# Shaping a nanobody against a transposase

A tryptophan in a loop near the end of the target's chain is the largest side chain at this binding site, which also takes in helices, strands and the chain's first few residues. The target is a DDE family transposase from Stella, possibly a single domain of it, and the binder is a nanobody. All structures and outcomes here come from a prediction model, so real binding may differ.

Target sequence: MQNEELIGQEVETVAVFRTRWRIAEVYEGVDGIMYARLRRRGEESSLKTLALKTVMDRRRYSWGGRKGH

Starting nanobody: QVQLQESGGGLVQAGGSLRLSCAASGRTDSLVAMGWFRQAPGKEREFVAAVLLNVGITYYADSVKGRFTISRDNAKNTVFLQMNSLKPEDTAVYYCAGQERYRNIYLAKNFDYWGKGTQVTVSS

Folding the sequences together gives this model.
Amino acid sequence: MQNEELIGQEVETVAVFRTRWRIAEVYEGVDGIMYARLRRRGEESSLKTLALKTVMDRRRYSWGGRKGH
Amino acid sequence: QVQLQESGGGLVQAGGSLRLSCAASGRTDSLVAMGWFRQAPGKEREFVAAVLLNVGITYYADSVKGRFTISRDNAKNTVFLQMNSLKPEDTAVYYCAGQERYRNIYLAKNFDYWGKGTQVTVSS
Repeated sequence: MQNEELIGQEVETVAVFRTRWRIAEVYEGVDGIMYARLRRRGEESSLKTLALKTVMDRRRYSWGGRKGH
Repeated sequence: QVQLQESGGGLVQAGGSLRLSCAASGRTDSLVAMGWFRQAPGKEREFVAAVLLNVGITYYADSVKGRFTISRDNAKNTVFLQMNSLKPEDTAVYYCAGQERYRNIYLAKNFDYWGKGTQVTVSS
């Protein structure tokens, strides 16, 4: 399923004050648009919901492997 | 606003390989995913493979996992389908498809742009 490939992926805000988030759920909303529920790394009770397009926007979130270089 | 053009189809013996290409032109920055569907005579289009263009995550139909690989070249707005260990059951017209909004990627109805298709024929 499409959700299996996304769940568990981590993203980091592209900002001066960076925070890391894990994709915990991906679901289809009204009109068939995909949404993601993110949980903050190290603080899993802290969550937010974004349209998948926002999580995929590299101007807003960095994906995979850039950390520590 | 987006045009898709497939190439690379043809006739190949079972066990052989082919590589399909799909070039996107026009307003290609609107695409969030590209993929491949196929249609054999008398059947509905079925999902083969797709990639999320911004992040590179890939998806495959169970029937092609381990044999087919989708990849992309973002510099040229091109996706590829490497098809190995081909079987007669893979015989179909292969269509490139493009998605403008993140929706269920397995469903043909959720793709906004389609190529004209390229024939792949696998002889036994």

Numbering is sequential along each chain, with no antibody scheme. The nanobody starts with its CDR2 loop against target Glu5, Met56 and Trp63, and its CDR3 loop reaching from target Gln2 to Met34 and Lys53. Replacements are always in the nanobody, and each candidate is compared with the baseline, the best design so far.

## 1. Position 105

Ile105 in CDR3 rests against target Gln2 and hydrogen-bonds to it through its own backbone. What does Ile105 to Tyr do?

Result: The calculation strongly disfavors it, and no reliable binding pose emerges. A long aromatic side chain may fit poorly beside the start of the target chain.

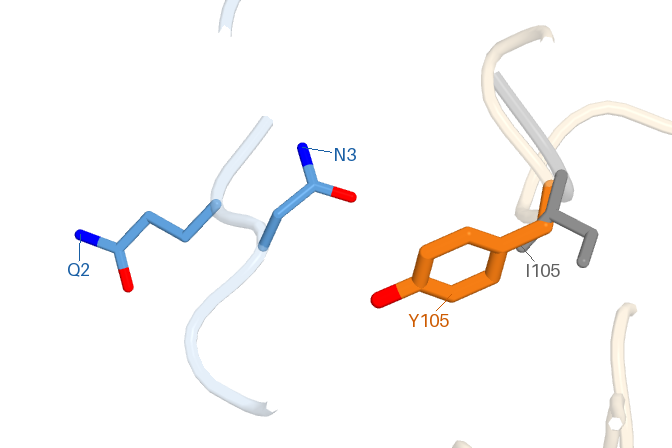
Ile105 to Tyr near target Gln2 and Asn3, with the old side chain gray, the new one orange and target residues blue. Each close-up shows one of several predicted models, with close polar atoms joined by dashes; the text goes by what most predictions agree on, which may be fewer bonds.

## 2. Positions 103 and 106

In CDR3, Arg103 grazes target Gln2 and the stretch from Asp31 to Met34. Tyr106 lies against target Met1 and Gln2, hydrogen-bonding to the latter's backbone. How does Arg103 to Gly with Tyr106 to Asn fare?

Result: The pair is predicted to be highly deleterious, leaving the placement of the nanobody uncertain. Lost ring packing or a more flexible loop could be responsible.

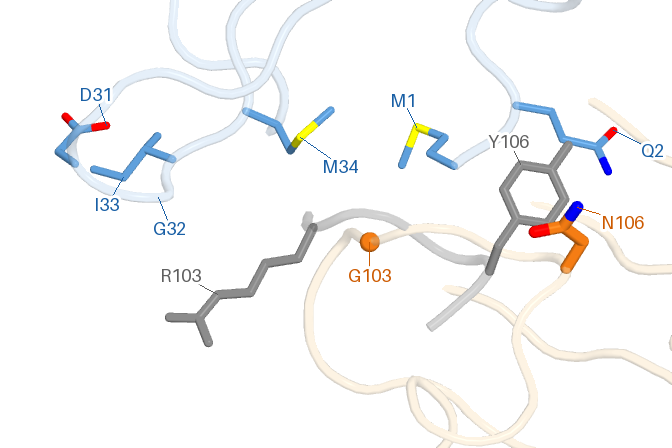
Arg103 to Gly and Tyr106 to Asn, with target Met1, Gln2 and Asp31 through Met34.

## 3. Positions 102 and 104

Tyr102 in CDR3 pairs backbone to backbone with target Met34 and contacts target Met34, Leu52, Lys53 and Met56. Asn104 only skims target Gln2, Glu28 and Met34. What follows from Tyr102 to Arg plus Asn104 to Lys?

Result: Affinity is expected to fall sharply, and the model settles on no convincing complex. Arginine may suit this largely hydrophobic patch poorly, especially beside target Lys53, though the new lysine could share the blame.

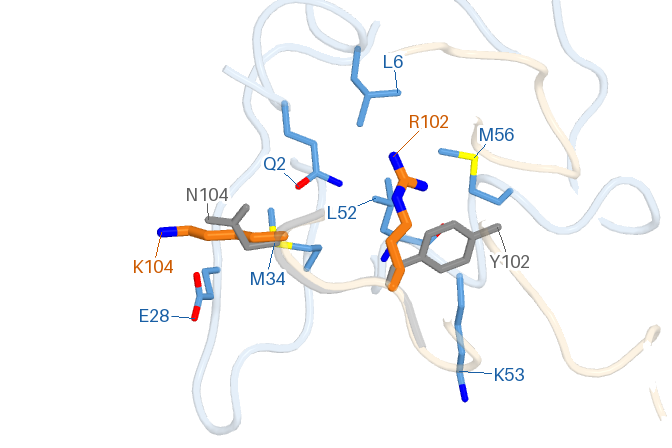
Tyr102 to Arg and Asn104 to Lys, overlaid on the baseline pose near target Glu28, Met34, Leu52, Lys53 and Met56.

## 4. Positions 57 and 101

Ile57 in CDR2 sits against target Glu5, Gln9 and Trp63, while Arg101 in CDR3 leans on target Ile33. What about Ile57 to Asn together with Arg101 to Lys?

Result: The modelled interface deteriorates badly, with no dependable pose. Putting a polar amide against the tryptophan is the more drastic change, but the two effects cannot be separated.

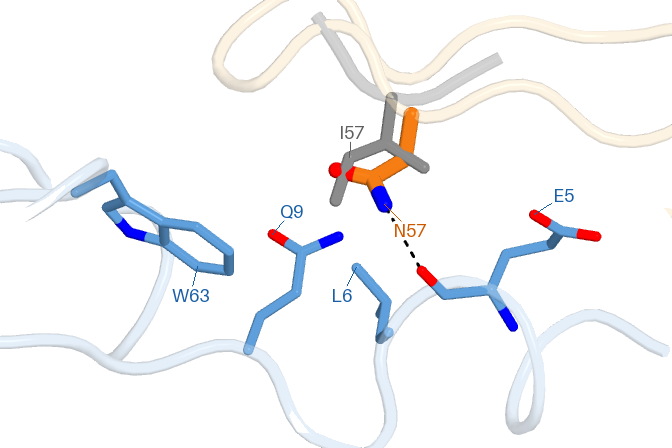
Ile57 to Asn beside target Glu5, Leu6, Gln9 and Trp63.

## 5. Positions 55 and 106

Val55 in CDR2 nestles against target Met56 and Trp63, and Tyr106 meets target Met1 and Gln2. How do Val55 to Tyr and Tyr106 to Phe compare with the baseline?

Result: They are heavily disfavored by the calculation, and the binding position becomes unclear. One adds bulk to a close contact and the other removes a hydrogen-bonding hydroxyl; either might matter.

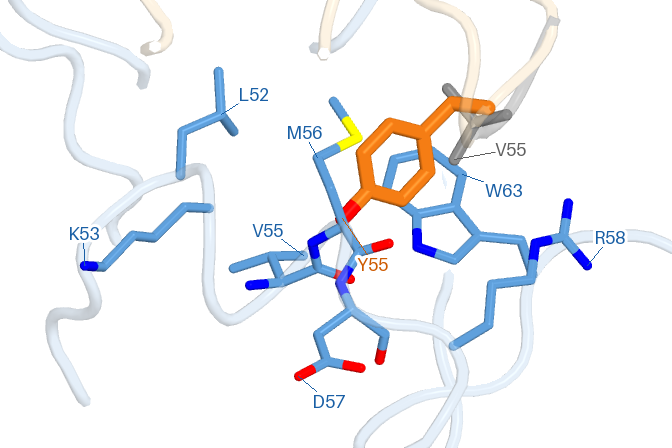
Val55 to Tyr, overlaid on the baseline pose near target Met56 and Trp63.

## 6. Positions 54 and 55

Asn54 in CDR2 hydrogen-bonds to the backbone of target Met56, and its own backbone bonds to target Arg58. What if Asn54 to Val accompanies Val55 to Tyr, next to target Trp63?

Result: A large reduction in affinity is expected, again without a trustworthy pose. Tyr55 is common to this candidate and the previous one, which makes it a suspect, although it is never tested alone.

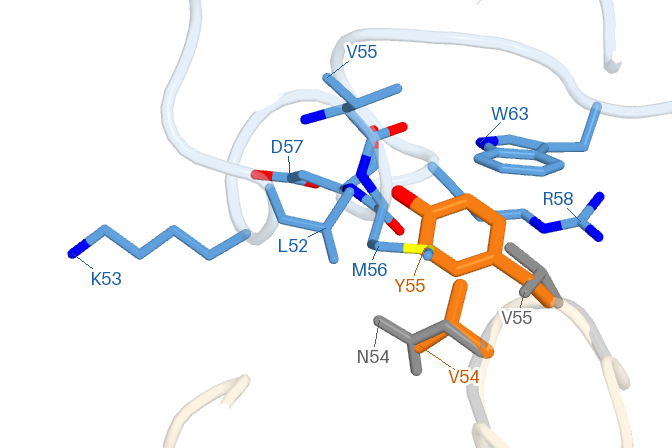
Asn54 to Val and Val55 to Tyr, overlaid on the baseline pose near target Met56, Arg58 and Trp63.

## 7. Positions 52 and 59

In CDR2, Leu52 scarcely reaches target Leu6 and Met56, and Tyr59 lies against target Gln2 and Glu5. What comes of Leu52 to Tyr with Tyr59 to Ser?

Result: The modelled interface improves greatly, and this becomes the baseline. Tyr52 contacts target Leu6, Leu52 and Met56 and hydrogen-bonds to target Asn3, while Ser59 bonds to target Glu5. The ring plausibly fills space that leucine left empty.

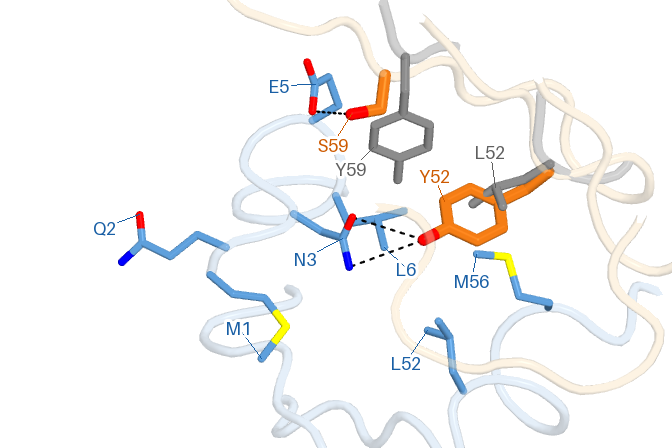
Leu52 to Tyr and Tyr59 to Ser, with target Asn3, Glu5, Leu6, Leu52 and Met56.

## 8. Position 104

Asn104 now just brushes target Glu28 and Met34. What is the effect of Asn104 to Asp?

Result: It is predicted to be deleterious. Asp104 makes only glancing contacts, and neighboring Arg103 loses a hydrogen bond to the backbone of target Asp31. A negative charge may be unwelcome near the target's acidic residues.

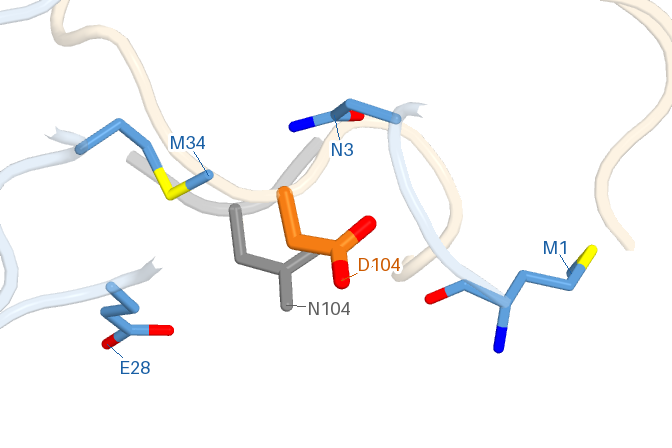
Asn104 to Asp near target Met1, Asn3, Glu28 and Met34.

## 9. Position 59

Ser59 hydrogen-bonds to target Glu5. With Tyr52 in place, what does the reversal Ser59 to Tyr bring?

Result: The calculation disfavors it. Tyr59 touches target Asn3 and Glu5 and bonds to Asn3, but Tyr52 loses contact with target Leu6. The two rings may compete for room, and the smaller residue appears to account for part of the earlier gain.

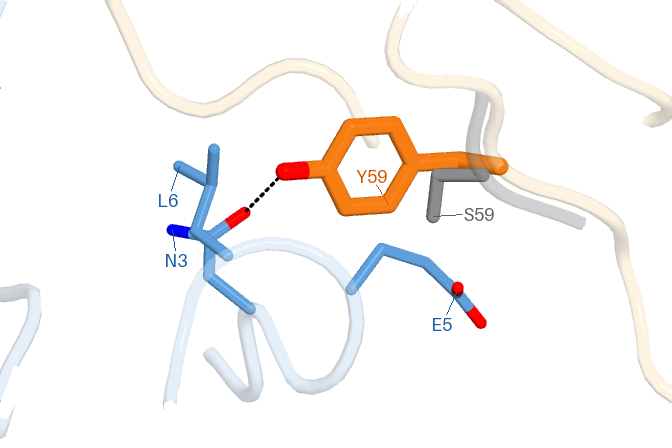
Ser59 to Tyr beside target Asn3, Glu5 and Leu6.

## 10. Positions 54 and 102

Asn54 bonds to target Met56 and Arg58, while Tyr102 pairs with target Met34 and covers target Leu52, Lys53 and Met56. How does Asn54 to Ile plus Tyr102 to Asp turn out?

Result: Predicted affinity drops steeply, and no credible pose remains. A short, charged aspartate is probably a poor substitute for the ring, and branched isoleucine may crowd the target's backbone.

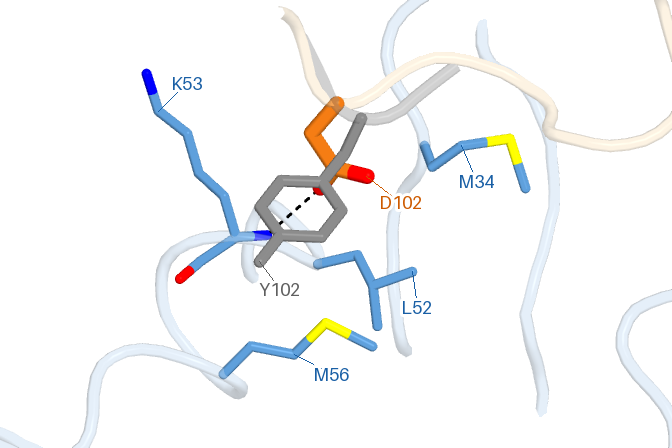
Tyr102 to Asp facing target Met34, Leu52, Lys53 and Met56.

## 11. Position 57

Ile57 now contacts target Glu5, Leu6 and Trp63. What does trimming one carbon, Ile57 to Val, do?

Result: The replacement is predicted to be neutral, and the baseline keeps isoleucine. Valine reaches the same residues, suggesting that either branched hydrophobic side chain serves.

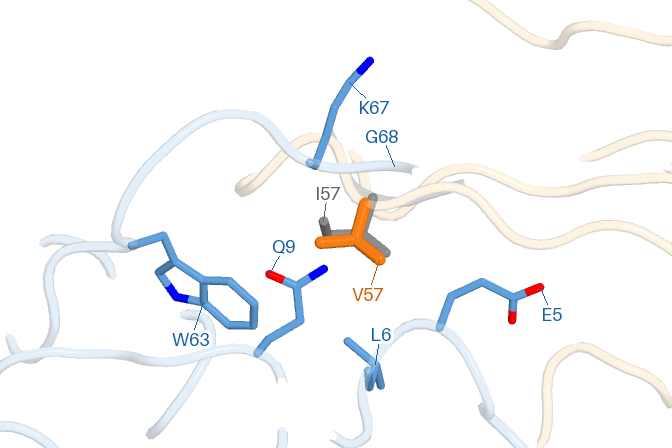
Ile57 to Val near target Glu5, Leu6, Gln9 and Trp63.

## 12. Positions 54 and 59

The side chains of Asn54 and Ser59 hydrogen-bond to the backbone of target Met56 and to target Glu5, respectively. What happens with Asn54 to Ala and Ser59 to Ala?

Result: The pair is expected to enhance affinity and is carried forward. Both side-chain bonds vanish, but Ala54 retains the backbone bond to target Arg58, and Ala59 and Tyr52 now press against target Glu5. Close fit may matter more here than those polar bonds, though neither alanine can be credited alone.

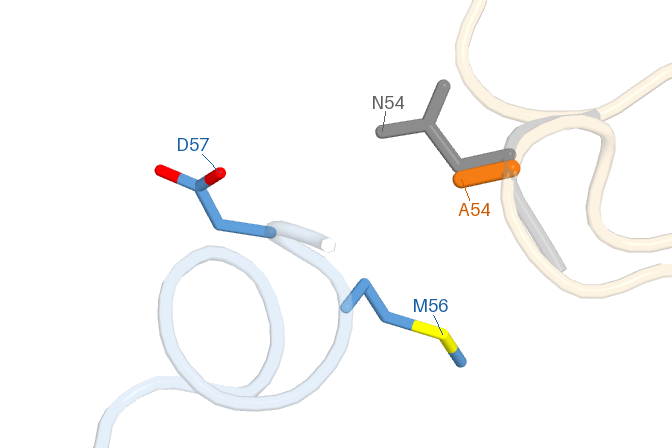
Asn54 to Ala next to target Met56 and Asp57.

## 13. Positions 103 and 106

Arg103 now bonds to the backbone of target Asp31 and rests on target Ile33. Tyr106 bonds to target Glu5 and the backbone of target Gln2. Where do Arg103 to Ile and Tyr106 to Lys lead?

Result: The modelled interface deteriorates markedly. Lys106 forms salt bridges with target Glu4 and Glu5, but Ile103 hardly meets the target, Arg101 leaves target Ile33, and Tyr52 leaves target Glu5. The new charge pairs apparently cannot offset the losses.

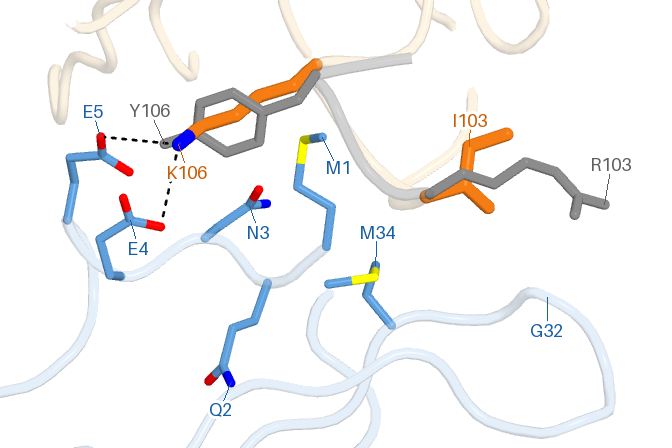
Arg103 to Ile and Tyr106 to Lys, with target Glu4, Glu5, Gly32 and Met34.

## 14. Positions 55 and 102

Val55 touches target Met56 and Trp63, and Tyr102 touches target Met34, Leu52, Lys53 and Met56. How does the site respond to Val55 to Trp with Tyr102 to Trp?

Result: The calculation strongly disfavors the pair. Trp102 keeps tyrosine's contacts and Trp55 adds some, yet packing against target Glu5 and Ile33 is lost elsewhere, and nanobody Lys76 approaches the like-charged target Arg58. The extra bulk may shift the whole nanobody.

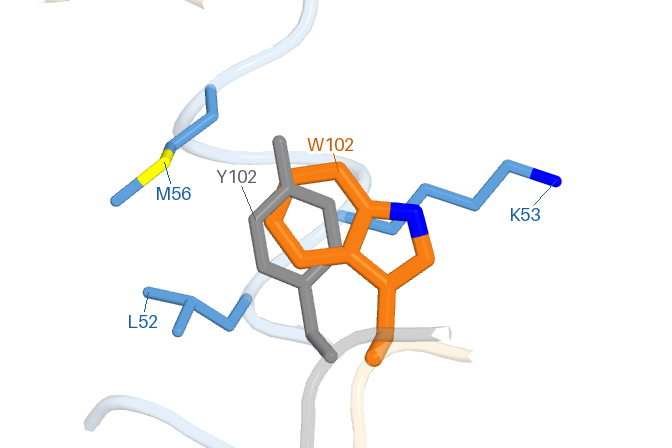
Tyr102 to Trp against target Leu52, Lys53 and Met56.

## 15. Positions 59 and 103

Ala59 sits on target Glu5, while Arg103 engages target Asp31 and Ile33. What is the outcome of Ala59 to Tyr plus Arg103 to Ser?

Result: It is predicted to be very deleterious. Tyr59 still touches target Glu5, but Tyr52 no longer does. Ser103 barely reaches the target, and Tyr102 loses its backbone pairing with target Met34, so arginine may help hold CDR3 in place.

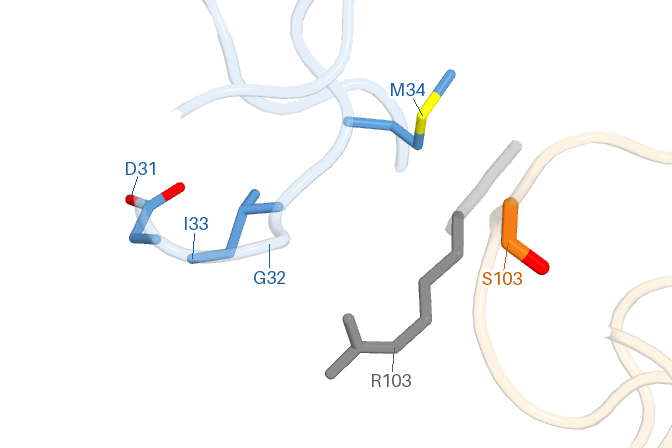
Arg103 to Ser near target Asp31, Gly32, Ile33 and Met34.

## 16. Position 58

Thr58 in CDR2 has only slight contact with target Glu5. What does Thr58 to His do?

Result: The calculation favors it, and it joins the baseline. His58 stays just as peripheral, so its own contacts do not explain the gain. Elsewhere, Arg103 and Tyr106 gain hydrogen bonds to the backbones of target Gly32 and Asn3, hinting at an indirect effect.

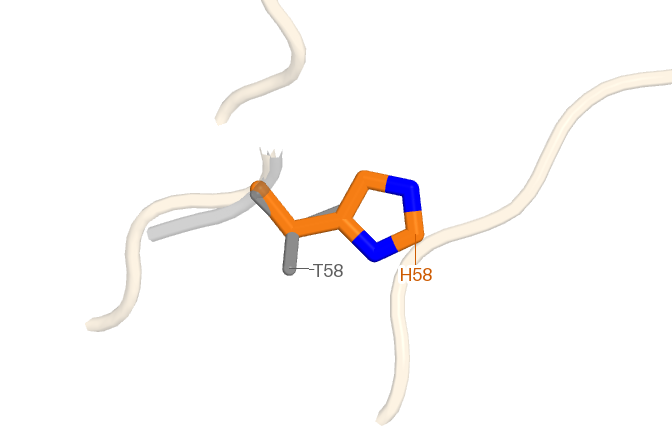
Thr58 to His, with no target residue near enough to be drawn.

## 17. Positions 52 and 106

Tyr52 lies against target Glu5, Leu6 and Met56. Tyr106 touches target Gln2 and bonds to target Asn3 and Glu5. How do Tyr52 to Asn and Tyr106 to Asn fare together?

Result: Affinity is expected to be much reduced, and the model cannot place the nanobody with confidence. Short amides probably cannot span the space the rings occupy.

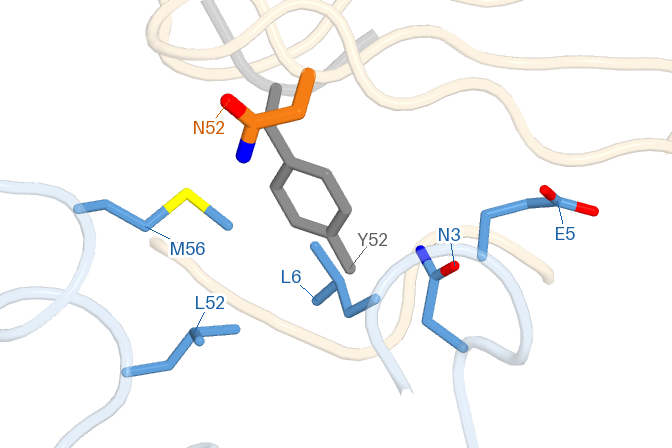
Tyr52 to Asn among target Asn3, Glu5, Leu6, Leu52 and Met56.

## 18. Position 106

Tyr106 engages target Gln2, Asn3 and Glu5. What does Tyr106 to Asn do by itself?

Result: The modelled interface deteriorates severely. Asn106 holds no lasting contact, Tyr102 loses its backbone pairing, Arg101 leaves target Ile33, and framework Lys65 loses its salt bridge to target Glu4. This tyrosine appears to steady the wider interface.

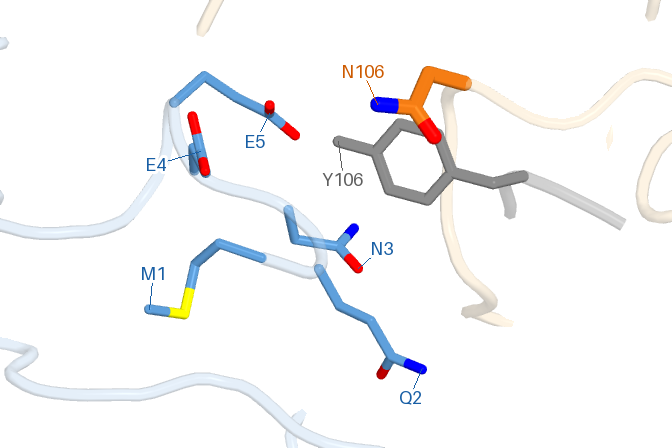
Tyr106 to Asn beside target Met1 through Glu5.

## What this target wants from a binder

The best design is candidate 16, carrying Leu52 to Tyr, Asn54 to Ala, Thr58 to His and Tyr59 to Ala. The calculation favors it strongly over the start and models its interface with confidence.

Final nanobody: QVQLQESGGGLVQAGGSLRLSCAASGRTDSLVAMGWFRQAPGKEREFVAAVYLAVGIHAYADSVKGRFTISRDNAKNTVFLQMNSLKPEDTAVYYCAGQERYRNIYLAKNFDYWGKGTQVTVSS

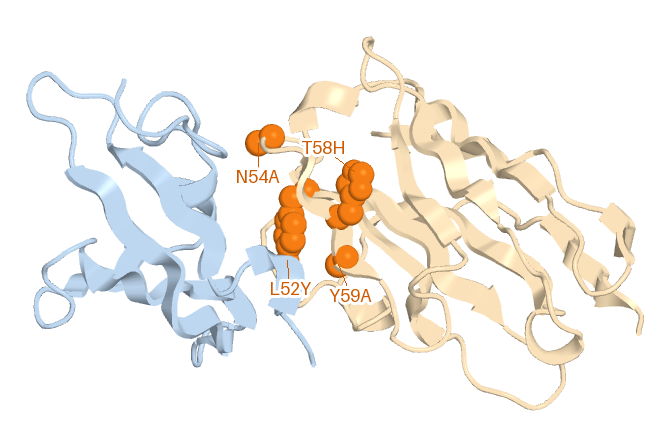
The final complex, with the target pale blue, the nanobody pale orange and side chains that differ from the start as orange spheres.

In CDR2, the predictions favor tyrosine at 52 against target Glu5, Leu6 and Met56, with small residues at 54 and 59 and histidine at 58. They favor compact hydrophobic side chains beside target Trp63: valine at 55, and isoleucine or valine at 57.

In CDR3, the clearest predicted need is Tyr106, whose ring and hydrogen bonds engage the start of the target chain. The favored design also keeps Tyr102 over target Leu52, Lys53 and Met56, and Arg101 and Arg103 against target Ile33, though these were only changed in pairs.

The predictions argue against tyrosine at 59 or 105, aspartate at 104 and asparagine at 106. Less certainly, they disfavor large rings at 55, charges at 102 and shorter residues at 103. Extra contacts at one position are not expected to help when they cost packing elsewhere.